The surface this binder covers is a patch of short strands and loops on a UBP-type domain-containing protein from the Terrabacteria group, where aromatic rings lie among charged side chains. The binder is a nanobody, which reaches the patch with its three binding loops, CDR1, CDR2 and CDR3. All structures and outcomes here come from computation, not experiment.

Target sequence: MRYDATVIDPTVPPSGTGCVECDEVGGWWLHLRRCASCGHIGCCDNSPAQHATAHAAVTGHPVIRSFEPGEDWFWDYRTDSFMHGPPLAPPLHHPLDQPVPGPRGRVPADWRSRLNP

Starting nanobody: QVQLQESGGGLVQAGDSLRLSCAASGRTSRINVMGWFRQAPGKEREFVAGISRNGDITHYADFVKGRFTISRDNVKNTVYLQMNSLKPEDTAVYYCAAEEGRDFTNTGSFYTYWGQGTQVTVSS

Numbering runs sequentially along each chain, with no antibody scheme. Every edit is in the nanobody, and each mutant is compared with the parent sequence, meaning the best design so far.

E99L replaces a CDR3 glutamate that has no steady contact with the target. Here's the takeaway: predicted binding improves greatly. The leucine makes no steady contact either, and the binder's D103 loses a hydrogen bond to target H31, so the contacts do not explain the gain. Leucine may help the loop hold a suitable shape. E99L joins the parent sequence.

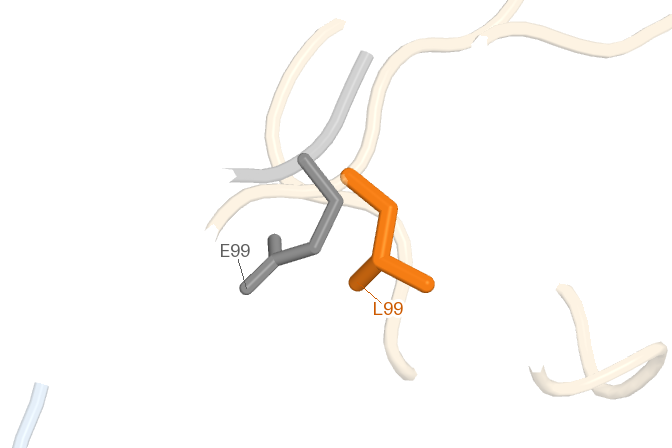
E99L, with no target residue near enough to draw; close-ups show the old side chain in gray, the new in orange and target residues in blue. Only one of the repeated predictions is pictured each time, with dashes for its possible hydrogen bonds; the text counts only contacts that most of the models share.

F104Y adds a hydroxyl to a CDR3 ring that rests against target W73 and F82, at a position whose backbone hydrogen-bonds to W73. Upon this edit, the complex is predicted to form far less readily. Tyrosine keeps the same contacts, so the cause is not evident, though the hydroxyl may sit poorly in a snug, nonpolar site.

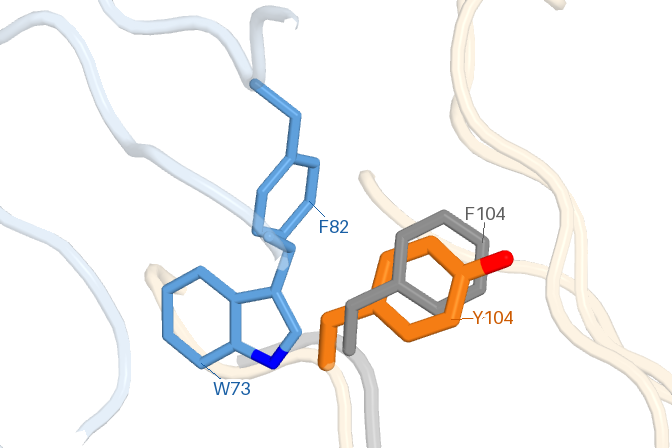
F104Y beside target W73 and F82.

R102F changes a CDR3 arginine that forms salt bridges with target D45 and D80 and lies against W75 and Y77. Given this edit, predicted binding drops. The ring touches target D45, I64, W75, Y77 and F82, and binder D103 regains its bond to target H31, but the salt bridges are gone. A rigid ring may fit awkwardly here despite its broad contact.

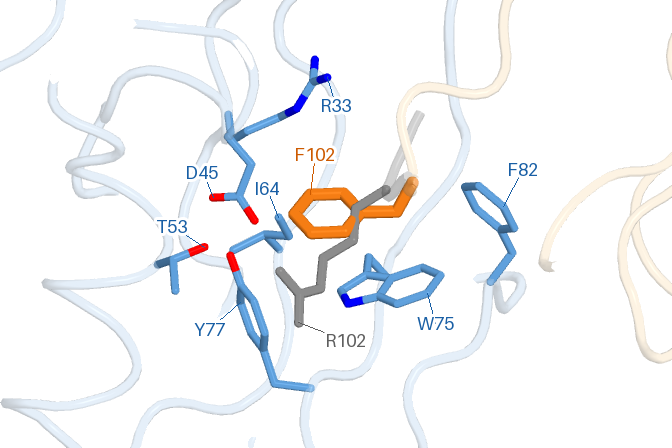
R102F among target D45, I64, W75, Y77 and F82.

T105N alters a CDR3 threonine that only grazes target E71 and W73 in the parent sequence. Computed binding strength seems lower than the parent's. Asparagine just brushes target H31 and E71, while the binder's S52 and I57 lose contact with target F82, which suggests that the edit disturbs packing beyond its own position.

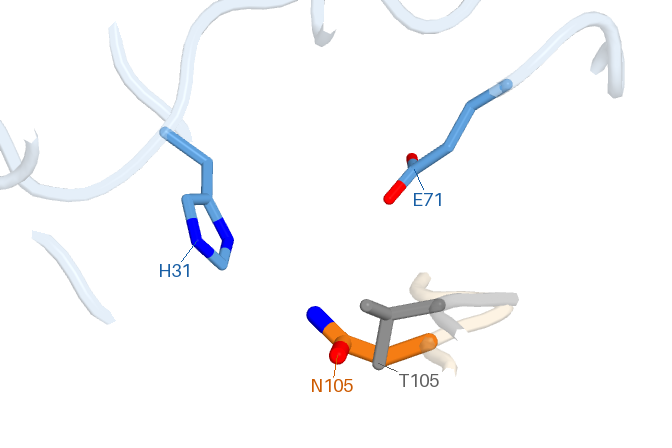
T105N near target H31 and E71.

N32L swaps a CDR1 asparagine that sits against target W75 and F82. The takeaway is that modelled binding deteriorates sharply. Leucine keeps W75 but loses F82. An aromatic neighbor does not guarantee that a greasier side chain will suit, and asparagine's shape or polar group may help to position the loop.

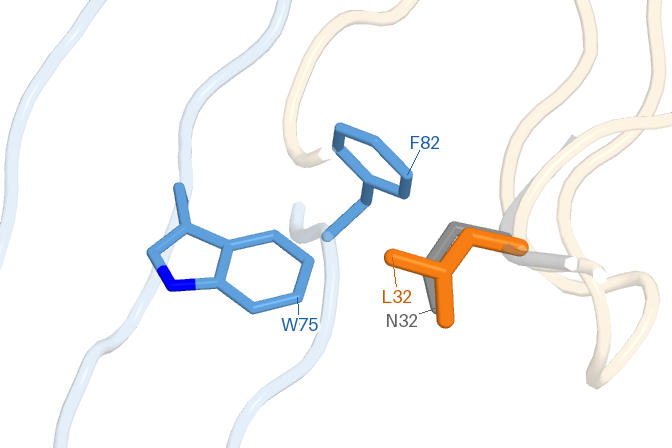
N32L with target W75 and F82.

S52Y puts a large ring in place of a small CDR2 serine that touches target F82. The complex is predicted to form much less readily. No reliable bound arrangement emerges, so there are no new contacts to read. Most likely there is too little room for tyrosine.

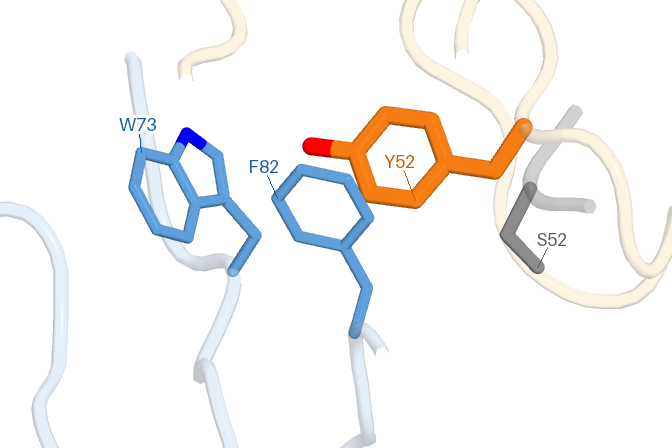
S52Y next to target W73 and F82.

F104W enlarges the CDR3 ring that lies against target W73 and F82. Predicted binding to the target drops steeply. The mutant cannot be placed on the target with confidence. Taken with the tyrosine result, this suggests a site that tolerates little beyond phenylalanine's outline.

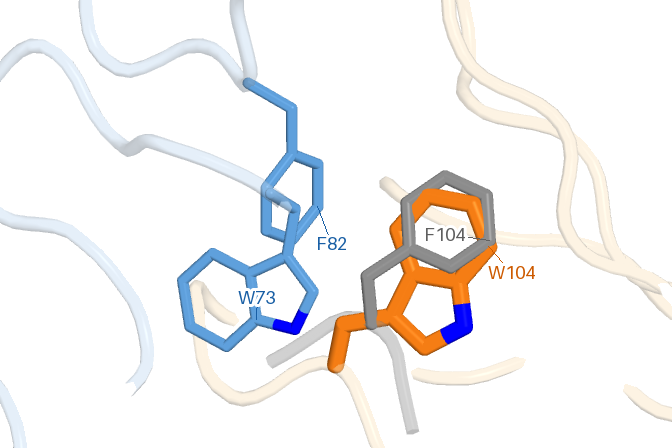
F104W alongside target W73 and F82.

R102Q removes the charge of the arginine that pairs with target D45 and D80. Modelled binding strength seems level with the parent's. Glutamine hydrogen-bonds to target D45 and Y77, lies against D45 and W75, and bonds through its backbone to R33; the bond from binder D103 to target H31 also returns. The salt bridges therefore appear replaceable. With no gain, the parent sequence keeps arginine.

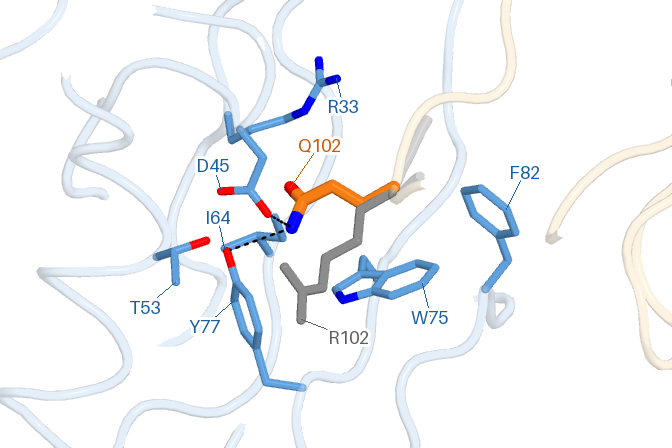
R102Q amid target R33, D45, W75 and Y77.

F104K trades the ring against target W73 and F82 for a flexible, charged chain. The predicted takeaway is that binding deteriorates badly, and no dependable complex is found. Lysine offers no flat face to these aromatic residues, and burying its charge between them would probably be costly.

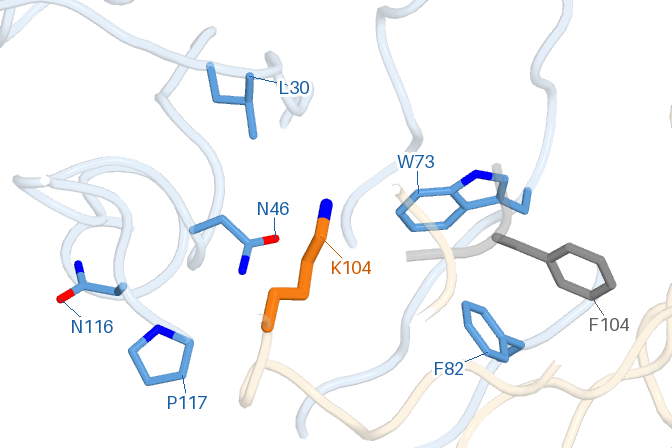
F104K laid onto the earlier design's pose, with target L30, N46, W73 and F82.

R53Q shortens a CDR2 arginine that hydrogen-bonds to the backbone of target D80. Upon this edit, the modelled complex forms less readily. Glutamine finds no steady partner, and binder S52 slips away from target F82. Arginine's reach, or its charge near an acidic residue, may help to seat CDR2 in this parent.

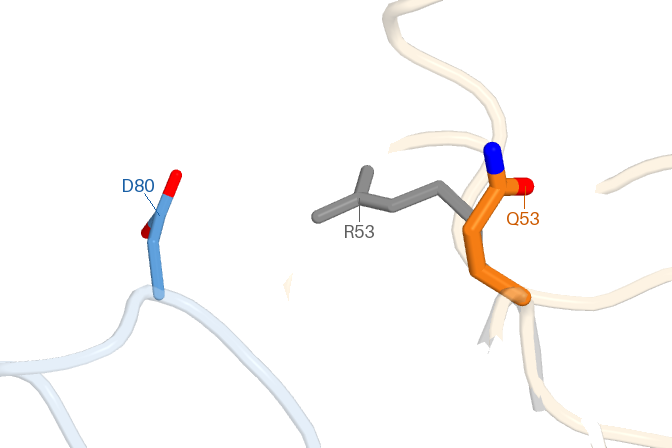
R53Q near target D80.

R102K keeps a positive charge where arginine meets target D45, D80, W75 and Y77. Binding, as computed, drops. Lysine retains the D45 salt bridge and the aromatic contacts and adds a backbone bond to target R33, while binder D103 again bonds to target H31. The link to D80 is lost, but glutamine lacks it too and holds level, so that loss alone is no explanation. Charge by itself does not seem to be what this site rewards.

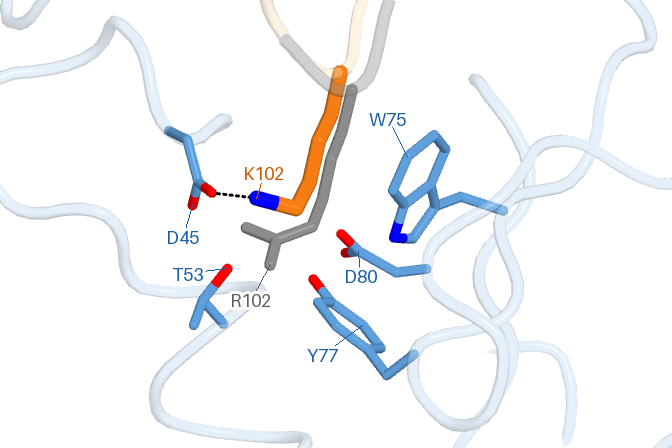
R102K with target D45, W75, Y77 and D80.

S109E places an acid at a CDR3 serine with no steady target contact. Predicted binding strength seems higher than the parent's. The longer side chain forms a salt bridge with R112 in a target helix, probably the source of the gain. The improvement comes even though binder S52 loses target F82 and binder R53 loses its bond to target D80. S109E is carried forward with E99L.

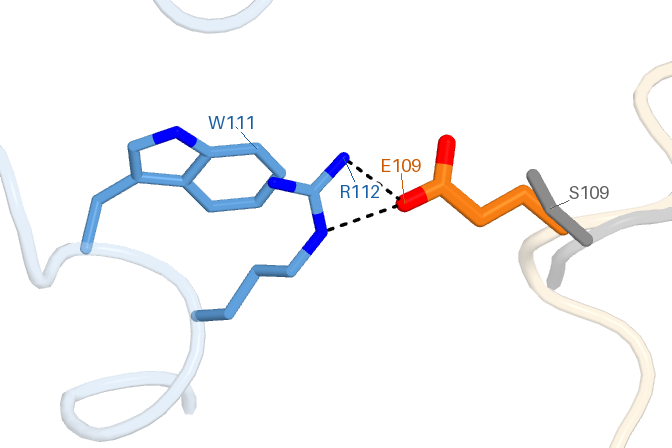
S109E beside target W111 and R112.

D56V changes a CDR2 aspartate whose backbone hydrogen-bonds to target H84. Here the takeaway is that computed binding improves. Valine keeps that bond and adds side-chain packing against target M83 and H84, plausibly because a compact nonpolar group suits them better than a carboxylate. Elsewhere in the binder, S52 regains target F82 and N54 bonds to its backbone, while N32 loses F82 and T105 loses a hydrogen bond to target E71. D56V enters the parent sequence.

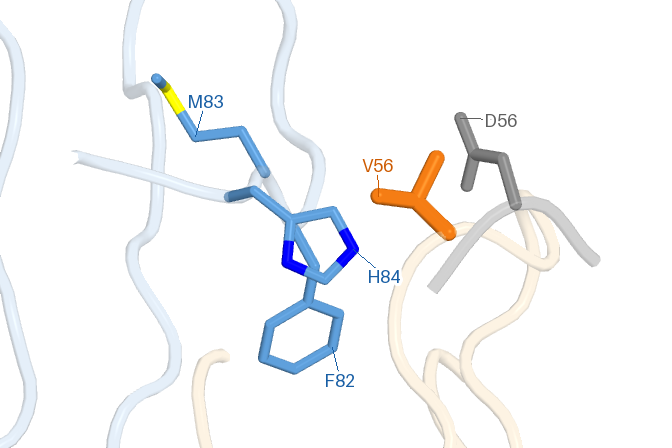
D56V with target F82, M83 and H84.

F104I substitutes a branched aliphatic side chain for the ring against target W73 and F82. The complex is expected to form far less readily. Isoleucine still touches both residues and keeps the backbone bond, and binder D103 recovers its bond to target H31. Contacts alone thus miss the difference; presumably the site needs phenylalanine's flat shape as well as its nonpolar character.

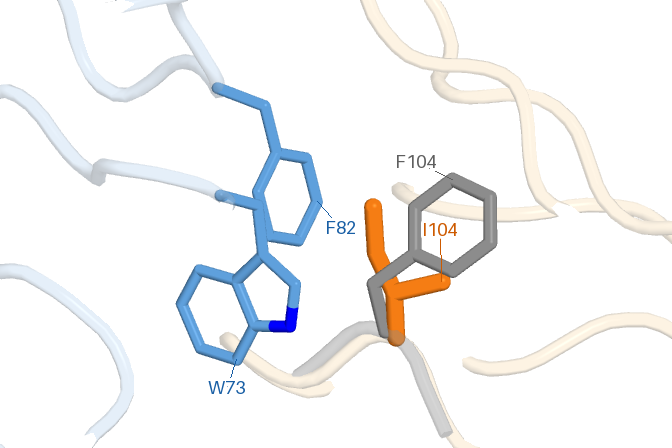
F104I beside target W73 and F82.

D103L removes a CDR3 aspartate that forms a salt bridge with target R33 but also sits near the like charge of target E71. Given this edit, modelled binding falls. Leucine settles against target W73 and gives up the salt bridge. The pairing with R33 appears to be worth more than the new packing and any relief from repulsion.

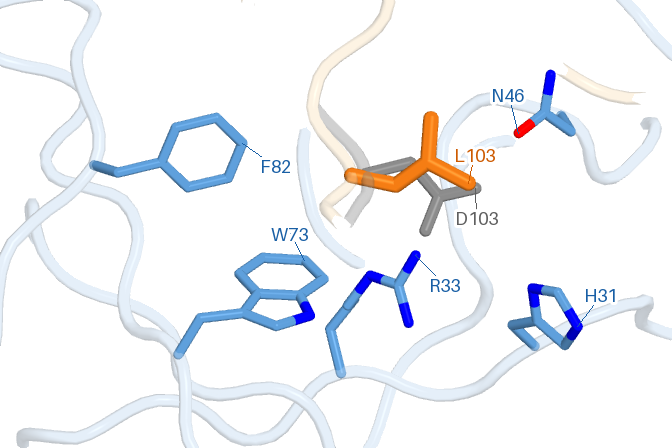
D103L among target H31, R33 and W73.

R102L puts a nonpolar side chain in place of the arginine that bridges to target D45 and D80. Predicted binding strength seems about level with the parent's. Leucine nestles against target I64, W73, W75 and Y77, and its backbone bonds to R33. Packing can apparently stand in for the salt bridges, though the contacts do not reveal why leucine and glutamine hold level while phenylalanine and lysine fall behind. Arginine stays.

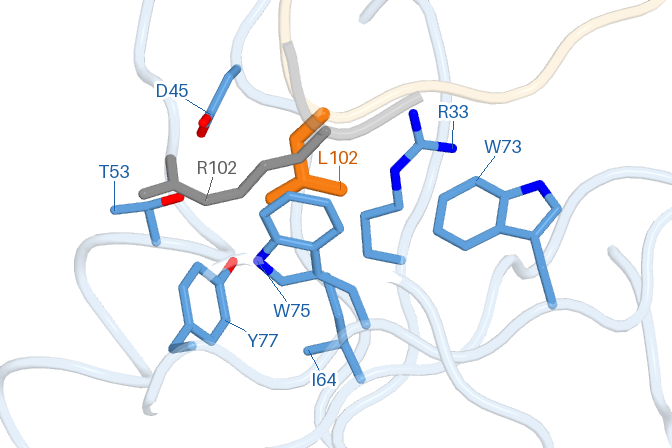
R102L amid target R33, I64, W73, W75 and Y77.

The best design overall is E99L+S109E+D56V. It is predicted to bind far better than the starting nanobody, and its interface is modelled with confidence.

Final nanobody: QVQLQESGGGLVQAGDSLRLSCAASGRTSRINVMGWFRQAPGKEREFVAGISRNGVITHYADFVKGRFTISRDNVKNTVYLQMNSLKPEDTAVYYCAALEGRDFTNTGEFYTYWGQGTQVTVSS

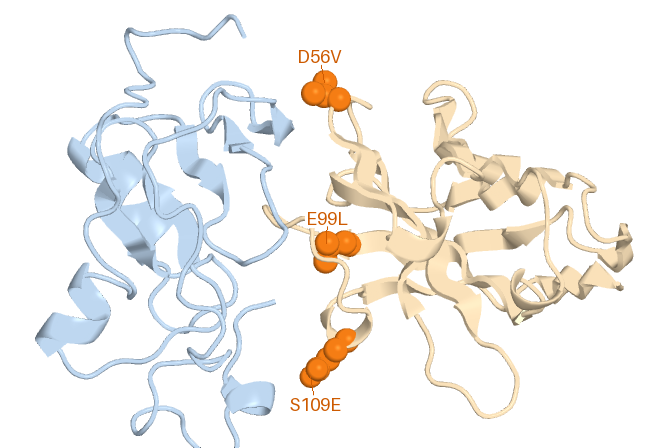
The whole final complex, with the target in pale blue, the binder in pale orange and the side chains at E99L, S109E and D56V as orange spheres.

The predictions favor a binder fitted closely to the target's aromatic residues. Phenylalanine at binder position 104, against target W73 and F82, is preferred to every replacement tried. Binder V33, S52 and I57 also surround target F82, and F110 covers target L30 and H31, though of these only S52 is tested, and it appears to need a small side chain.

Around that core, the predictions favor acids at binder positions 103 and 109, facing target R33 and R112, a compact nonpolar valine at 56 against target M83 and H84, and leucine over glutamate at 99, away from direct contact. Position 102 is more permissive, with arginine, glutamine and leucine faring about equally. The edits to avoid are any departure from F104, bulk at 52, phenylalanine or lysine at 102, leucine at 32 or 103, glutamine at 53 and asparagine at 105.